# A nanobody against a TPM domain-containing protein

The target is a TPM domain-containing protein from unclassified Candidatus Omnitrophota.

Target sequence: MKIVRSSEPVLFFSKKEKEKILHAIEAAEGKTSGEIRVHLERKVKDDIMAHAKEVFERMGMAKTERRNGVLIFMGVKSKRFVVIGDQGIHEQVPAGFWDEVVSEMTSCFRRDEFAEGLSRGILKIGEQLAQIFPHEVGDVNELSDGISYS

Starting nanobody, numbered sequentially rather than by an antibody scheme: QVQLVESGGGSVQAGGSLRLSCAASGSTLSTYSVGWFRQAPGKEREGVAALYGSSGRTYYANSVKGRFTVSLDNAKNTVYLQMNSLKPEDTALYYCAALKYYSDGRYIALSDGYWGQGTQVTVSA

Here is the predicted structure of the unmutated complex.
């Protein structure tokens, strides 16, 4: 049965789906000092890359000391998305890593499995970041706002 | 805006070769990360090879390194996957994707881009 979804960002995911996504962020960030966030946008500007970069910076994600933030940016009307990573990450990940993350998420999204796709993408990013930026004793992740909306 | 058409699939015996083509229309591929992906029955889709258009850097899955080569012909707006020394485990639906690639020296970003319909490759023992 196909799930009917709102084009309002805060209503796009059910409560259960939001919990699944937030759990994946928490699990991933428990393994790494890197920051992983999801942003849902009502309508994407013509240049989705520039829009994702603008949001990344507006969220303060560019301020990490190690430049190790990743944002998954999704337009809910078009159901298009971007994965954007900061300099500290993309200089150290294997070639093809971002392609594999995006490919796995796209496969799920084409089956209308958006929460599953986000969860799998987040966990894959987290596993890679754990190798590059392992979680340090005393690190505290604040995940109450791991999904943002505009 | 970009349409991708794969061709070149078929049946071949183990040890043989095939060359897949991914022809694009609507926009040039030089601003995209163009990749080949495959999905065997009952398995998840996996990335096989990719070419980052702006940098020319390539990627290969470990299972195909040394056997597969990806290339771009800008004049024909076509990406190729040369597959040599084919094995039965290479049997899959192969398809290309053009993922919009962005880098400004600080950020790298990939979007969900455009996907072809796929071309079947079957490798007999």
């Amino acid at each position: 049965m196909k799930i009917v979804r709102s084009s309002e960002p805060v209503l796009f995911f059910s409560k259960k789906e939001k919990e699944k996504i937030l759990h994946a962020i928490e699990a991933a960030e428990g393994k790494t000092s890197g920051e992983i966030r999801v942003h849902l946008e009502r309508k994407v500007k013509d240049d989705i890359m520039a829009h994702a970069k603008e949001v990344f910076e507006r969220m303060g994600m560019a301020k990490t000391e190690r430049r190790n933030g990743v944002l998954i940016f999704m337009g809910v009307k078009s159901k298009r998305f971007v994965v954007i990573g900061d300099q500290g990450i993309h200089e150290q990940v294997p070639a093809g890593f971002w392609d594999e993350v995006v490919s796995e998420m796209t496969s799920c999204f084409r089956r209308d499995e958006f929460a599953e796709g986000l969860s799998r993408g987040i966990l894959k990013i987290g596993e890679q970041l754990a190798q590059i930026f392992p979680h340090e004793v005393g690190d505290v992740n604040e995940l109450s706002d791991g999904i943002s909306y505009s | 805006q970009v349409q991708l058409v794969e061709s070149g699939g078929g049946s071949v015996q183990a040890g043989g070769s095939l060359r897949l083509s991914c022809a694009a229309s609507g926009s040039t591929l030089s601003t995209y990360s163009v990749g080949w992906f495959r999905q065997a029955p009952g398995k998840e889709r996996e990335g096989v090879a990719a070419l980052y258009g702006s940098s020319g850097r390539t990627y290969y899955a470990n299972s195909v390194k040394g056997r597969f080569t990806v290339s771009l012909d800008n004049a024909k707006n076509t990406v190729y996957l040369q597959m040599n020394s084919l094995k039965p485990e290479d049997t899959a639906l192969y398809y290309c994707a053009a993922l919009k690639y962005y880098s400004d020296g600080r950020y790298i970003a990939l979007s969900d881009g455009y996907w072809g319909q796929g071309t079947q490759v079957t490798v007999s023992a």

All structures here are modeled, and every effect on binding is predicted rather than measured.

## CDR3 and its neighbors

Does p.Tyr102Asn gain or lose affinity compared with the parent, the best design so far? It is predicted to lose a great deal. In the parent, Tyr102 of the binder's CDR3 rests against Met49 on a target helix, while the variant has no dependable bound arrangement. A small, polar asparagine may cover methionine too poorly in this loop.

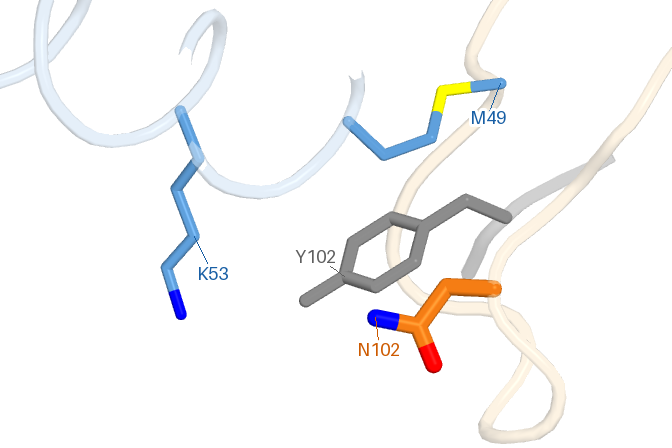
p.Tyr102Asn overlaid on the parent's pose near Met49 and Lys53, with the old side chain gray, the new one orange and target residues blue. In every panel, a dashed line is a polar contact in that particular model; the description keeps to bonds found in a majority of the models.

Is binding lower or higher after p.Tyr52Leu + p.Ile108Pro + p.Asp112Gly? Much lower, by prediction. The parent's Tyr52, in CDR2, touches target Asp99, while Ile108 and Asp112 make backbone hydrogen bonds to the target's strand residues Gly85 and Phe81. Proline has no amide hydrogen and glycine is very flexible, so either could disturb that pairing. No clear pose emerges to separate their effects.

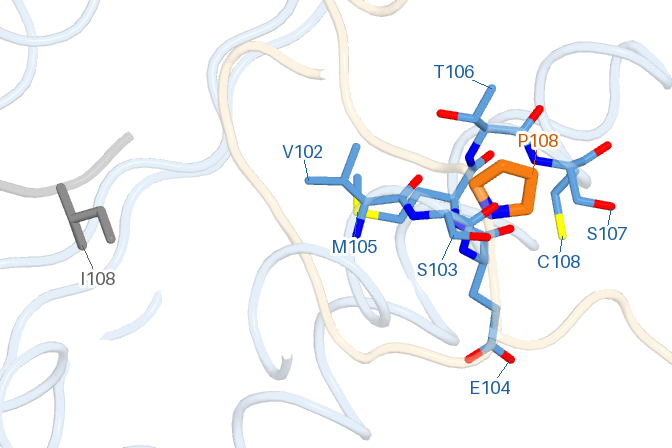
p.Ile108Pro overlaid on the parent's pose, with target residues Val102 to Cys108.

Up, down or flat: what does p.Asp112Ile do to binding? Flat; predicted affinity is about the same. The binder gives up its salt bridge to target Arg80, but isoleucine keeps the backbone bond to Phe81 and lies against target Phe81 and Val102. Nonpolar contact may offset the lost charge pair. Smaller contacts change elsewhere, and the parent stays.

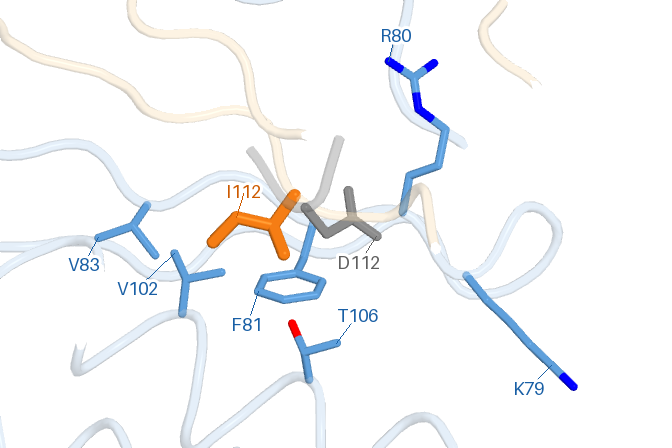
p.Asp112Ile with target Arg80, Phe81 and Val102.

Would p.Asp104His + p.Arg106Gly gain or lose affinity? It loses heavily in the prediction. The parent's Asp104 pairs with target Lys53, and its Arg106 pairs with target Asp86 and hydrogen-bonds to the backbone of Ala62. The variant, which has no reliable pose, removes these complementary charges together, so neither can be singled out.

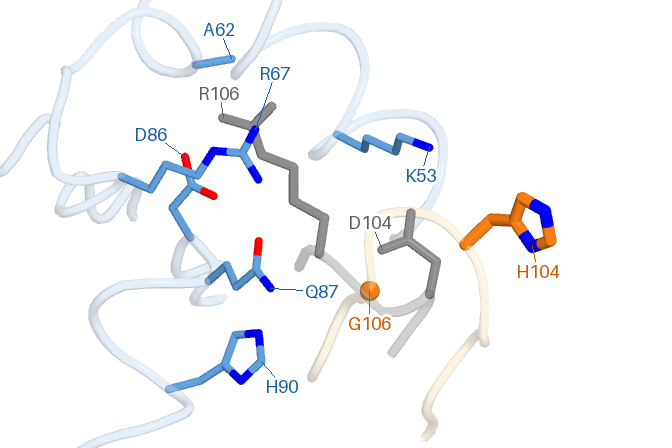
p.Asp104His + p.Arg106Gly overlaid on the parent's pose, with target Lys53, Ala62 and Asp86.

What about p.Tyr52Pro + p.Leu99Glu + p.Asp112Tyr: lower binding or higher? Far lower, as modeled, with no settled complex. Binder Tyr52 and Leu99 both contact target Asp99 in the parent, so the glutamate would bring negative charge toward an acid. Proline could also distort CDR2, and tyrosine cannot replace the salt bridge to target Arg80. Any of these might contribute.

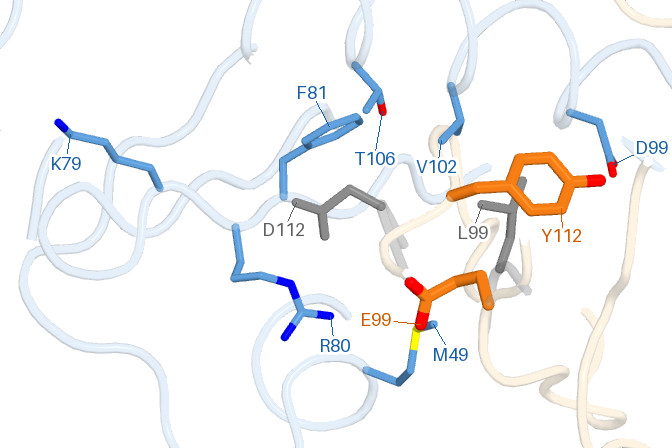
p.Leu99Glu and p.Asp112Tyr overlaid on the parent's pose, with target Arg80, Phe81 and Asp99.

Does p.Asp112Arg send binding up, down or nowhere? Down, according to the prediction, and the pose becomes uncertain. Losing the salt bridge to target Arg80 is unlikely to be the whole reason, since isoleucine lost it without cost. Placing a positive charge beside that arginine is the more plausible problem.

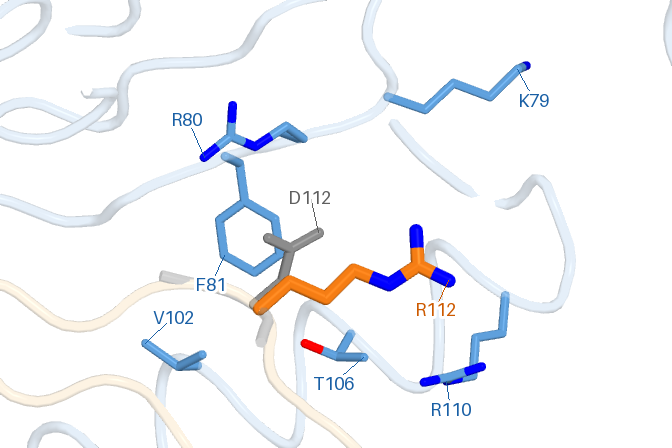
p.Asp112Arg with target Lys79, Arg80 and Phe81.

## The center of CDR3

Is affinity gained or lost with p.Ser33Leu + p.Arg106Leu + p.Tyr107Trp? Lost, by a wide predicted margin. In the parent, Ser33 of CDR1 hydrogen-bonds to target Asp99, Arg106 pairs with target Asp86, and Tyr107 hydrogen-bonds to target Glu57. Leucines cannot make those side-chain bonds, and tryptophan lacks tyrosine's hydroxyl. Without a trustworthy pose, the responsible mutation remains unknown.

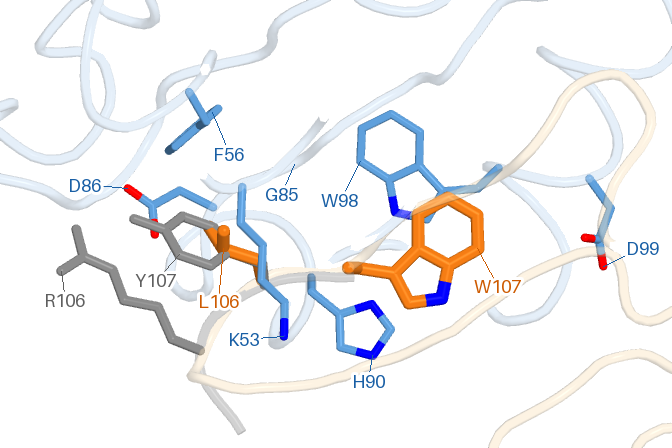
p.Arg106Leu and p.Tyr107Trp with target Lys53, Phe56, Asp86 and Trp98.

Does the nanobody bind more weakly or more strongly after p.Tyr52Leu + p.Asp104Tyr + p.Leu110Lys? Much more weakly, the prediction says, and it finds no convincing placement. The parent's Leu110 pairs its backbone with target Val83 and nestles against Trp98, Asp99 and Val102, a largely nonpolar site where lysine may be costly to bury. The variant also gives up the charge that pairs with target Lys53 and the ring that touches target Asp99.

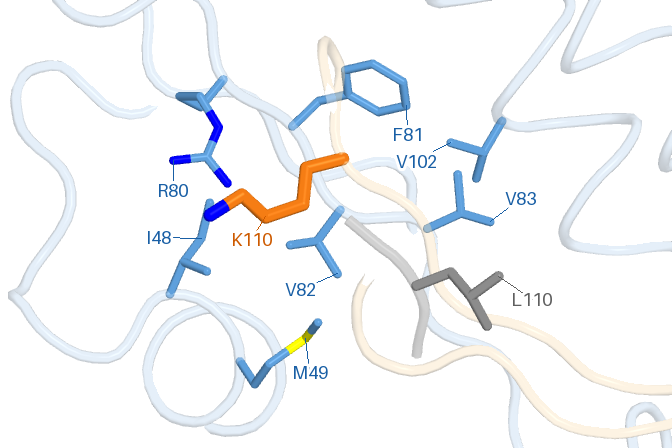
p.Leu110Lys overlaid on the parent's pose, with target Phe81, Val83 and Val102.

Up, down or flat for p.Tyr107Leu alone? Sharply down in predicted binding, leaving the pose unresolved. The parent's Tyr107 lies among target Lys53, Phe56, Glu57, Ile84 and Asp86, and hydrogen-bonds to Glu57. Leucine is hydrophobic but shorter, with neither ring nor hydroxyl, which suggests that this mixed site needs more than a greasy side chain.

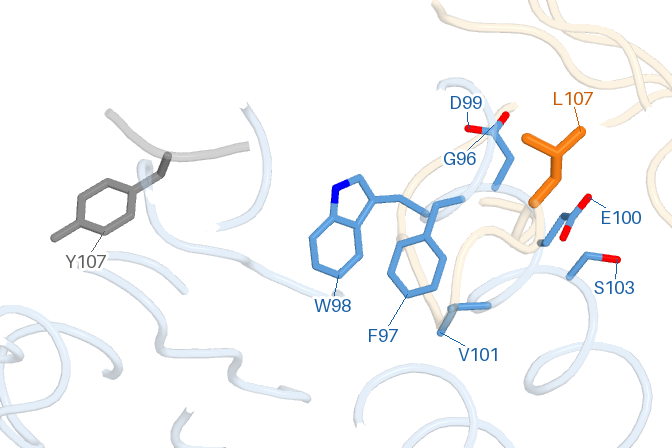
p.Tyr107Leu overlaid on the parent's pose, with target Gly96, Trp98 and Asp99.

Does p.Tyr107Ala + p.Ile108Asp gain affinity or lose it? It is expected to lose a large amount, and no firm pose is found. Alanine removes the tyrosine's ring, and aspartate puts a charge where the parent's Ile108 leans on target His90 and Trp98. Given the result with leucine, losing Tyr107 might be enough by itself.

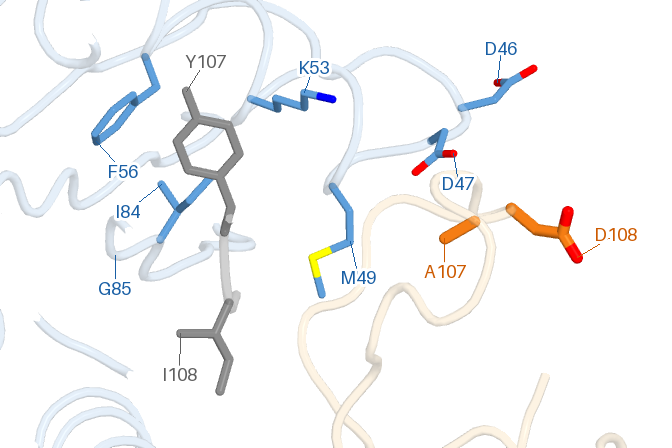
p.Tyr107Ala + p.Ile108Asp overlaid on the parent's pose, with target Lys53, Phe56, Ile84 and Gly85.

## CDR2 and the start of CDR3

Is binding lower or higher after p.Arg57Ser? Much higher, by prediction, and this variant becomes the parent. Position 57 lies in CDR2, where arginine and serine alike only graze Ala95 in a target loop. The contacts do not explain the gain. Shedding a long, charged side chain at the rim might help, but that is conjecture.

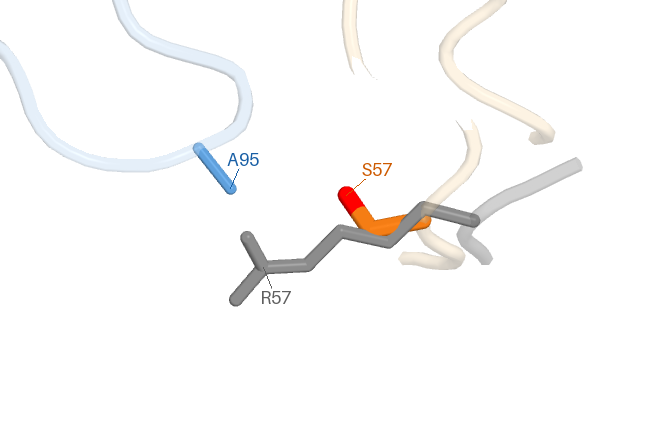
p.Arg57Ser beside target Ala95, with the previous binder overlaid on the new pose.

Which way does p.Leu99Arg + p.Tyr102Asn + p.Ser103Asp move binding: up, down or neither? Down, as computed. Binder Arg99 gains a salt bridge to target Asp99, but Asn102 only brushes Met49, where tyrosine sat firmly, and position 103 has no lasting contact before or after. Binder Arg106 also leaves target Ala62 and Arg67 and pairs with Glu57. The losses may outweigh the new charge pairs.

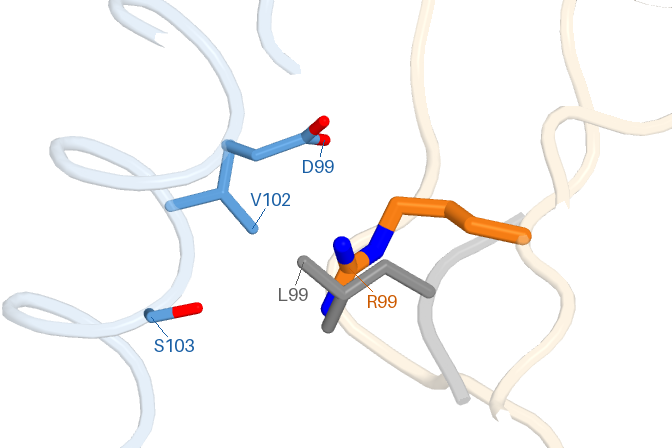
p.Leu99Arg with target Asp99, Val102 and Ser103.

Does p.Lys100Gly + p.Tyr101Gln + p.Tyr102Asn gain or lose affinity? It gains predicted affinity and becomes the parent. The pose shifts: binder residues 100 and 102 leave target Met49, Gln101 settles against it, and Asn102 hydrogen-bonds to target His90. Binder Ser103 now bonds to target Lys53, and Arg106 reaches Phe56 and Glu57, although Ser33 and Tyr52 lose contact with target Asp99.

Further along CDR3, the pairing with the target's strand slips by one residue, so Tyr107 takes over the site of Ile108, and Ala109 that of Leu110. Asn102 was harmful alone, so its effect appears to depend on its neighbors, perhaps because glycine lets the loop rearrange.

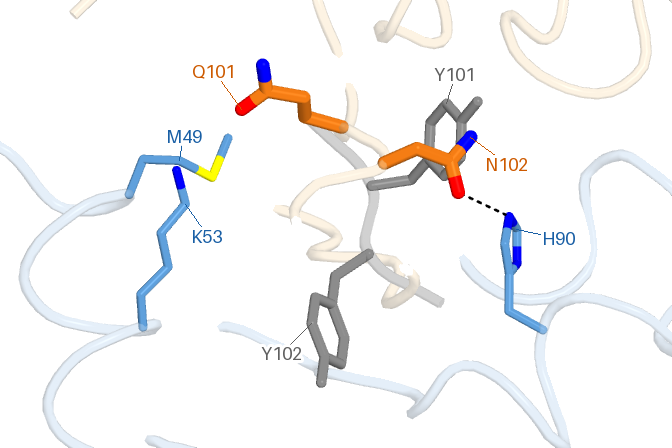
p.Tyr101Gln and p.Tyr102Asn with target Met49, Lys53 and His90, the previous binder overlaid on the new pose.

## CDR3 along the target's strand and helices

With this parent, is binding lower or higher after p.Asp112Leu? Far lower in the prediction, with no well-defined complex. Isoleucine was tolerated here earlier, when residue 112 also paired with target Phe81. Now Asp112 contacts only target Arg80, so a nonpolar replacement may lose the salt bridge with nothing in return. Both the parent and the side chain differ, however, which limits the comparison.

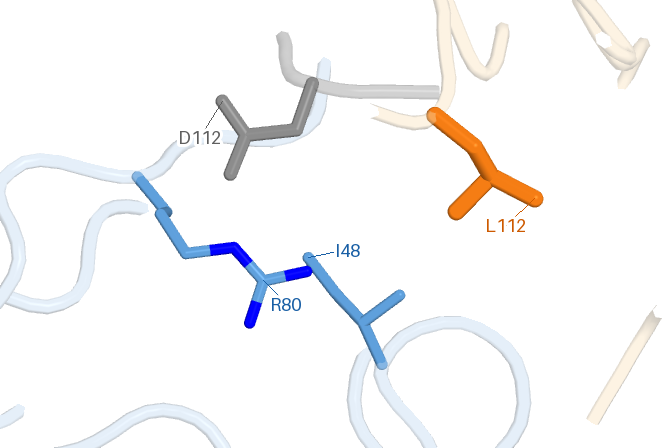
p.Asp112Leu overlaid on the parent's pose, with target Ile48 and Arg80.

Up, down or flat with p.Gly105Asp + p.Arg106Glu + p.Asp112Trp? Steeply down, as modeled, and no credible pose remains. The parent's Gly105 skims target Asp86 and Gln87, and its Arg106 forms salt bridges with target Glu57 and Asp86. New acids there would probably be repelled, while tryptophan forfeits the charge pair with target Arg80.

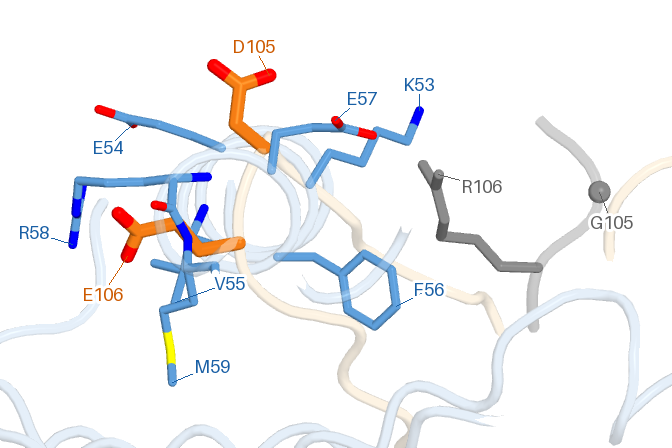
p.Gly105Asp and p.Arg106Glu overlaid on the parent's pose, with target Lys53, Phe56 and Glu57.

Would p.Ala109Tyr + p.Leu110Phe gain or lose affinity? The predicted loss is large. In the parent, Ala109 pairs its backbone with target Val83 beside Trp98, and Leu110 touches target Met49. In the variant, Phe110 takes the Val83 site and Tyr109 turns toward target Met49, Lys53, Val82 and Ile84. Binder residues 101 to 103 lose their holds on the target. The larger rings seem to push the loop back toward its starting alignment.

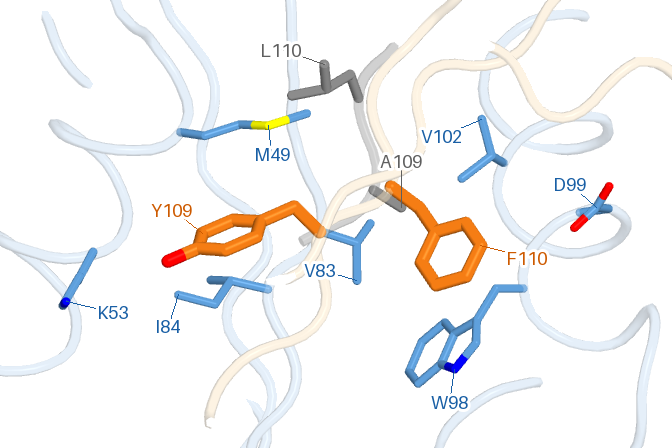
p.Ala109Tyr + p.Leu110Phe with target Met49, Val83, Ile84 and Trp98.

Is binding lower or higher after p.Leu99Arg + p.Gly113Pro? Higher, by prediction, and the variant becomes the parent. Binder Arg99 keeps leucine's contact with target Asp99 and adds a salt bridge, although Asn102 loses its bond to target His90. Position 113 stays clear of the target, but proline may stiffen the loop. Neither mutation is tested alone, and Arg99 also appeared in a variant predicted to be weaker, so the credit is uncertain.

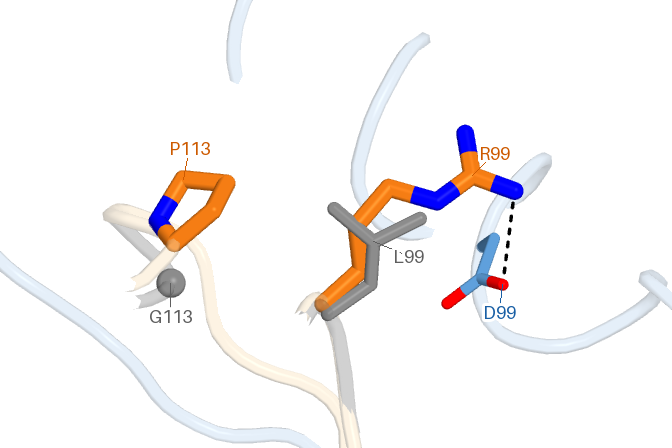
p.Leu99Arg + p.Gly113Pro with target Asp99.

Up, down or flat: how does p.Ser103Gln + p.Tyr107His affect binding? Far down in the prediction. The parent's Ser103 hydrogen-bonds to target Lys53, while Tyr107 pairs with the backbone of Gly85, lies against His90 and Trp98, and bonds to Asp99. The pose shifts, leaving His107 against target Ile84 and Asp86 and Gln103 bonded to His90, and binder Tyr52 and Gln101 lose their contacts. Histidine may be too short to fill tyrosine's site, though glutamine could share the blame.

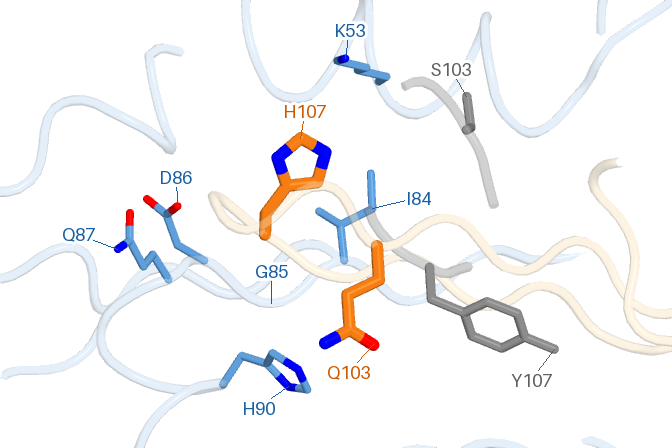
p.Ser103Gln + p.Tyr107His with target Lys53, Ile84, Asp86 and His90, the previous binder overlaid on the new pose.

## The whole interface

The best design carries p.Arg57Ser + p.Leu99Arg + p.Lys100Gly + p.Tyr101Gln + p.Tyr102Asn + p.Gly113Pro. It is predicted to bind far better than the starting nanobody, and its interface is modeled with confidence.

Final sequence: QVQLVESGGGSVQAGGSLRLSCAASGSTLSTYSVGWFRQAPGKEREGVAALYGSSGSTYYANSVKGRFTVSLDNAKNTVYLQMNSLKPEDTALYYCAARGQNSDGRYIALSDPYWGQGTQVTVSA

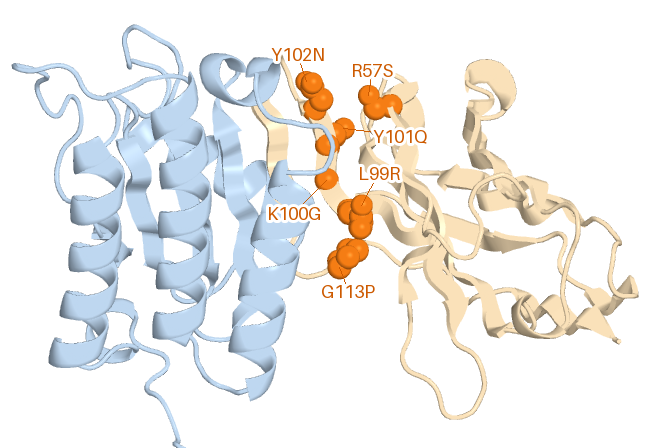
The final complex, with the target pale blue, the binder pale orange and side chains that differ from the start as orange spheres.

What does this target want from a binder? The predictions favor a CDR3 that runs along its strand, with the backbones of binder Tyr107, Ala109 and Ser111 bonded to target Gly85, Val83 and Phe81. They favor tyrosine at 107, against target His90 and Trp98, and aliphatic residues at 108 to 110, covering target Met49, Val82, Ile84 and Trp98. Binder Tyr32 and Gln101 add further cover for Met49.

Around that core, they favor complementary charges: binder Arg106 for target Glu57 and Asp86, Asp112 for target Arg80 and, more tentatively, Arg99 for target Asp99. Small polar groups complete the edge, with binder Ser33 bonding to target Asp99 and Ser103 to Lys53. In CDR2, serine is preferred to arginine at 57, and Tyr52 rests on target Ala95 and Gly96.

The predictions argue against replacing Tyr107 or placing a positive charge beside target Arg80. Combined mutations also count against acids facing the target's acidic residues, and against proline, charge or added aromatic bulk at 108 to 110. Because the loop can slip along the strand, a side chain is best judged in the pose of its own parent.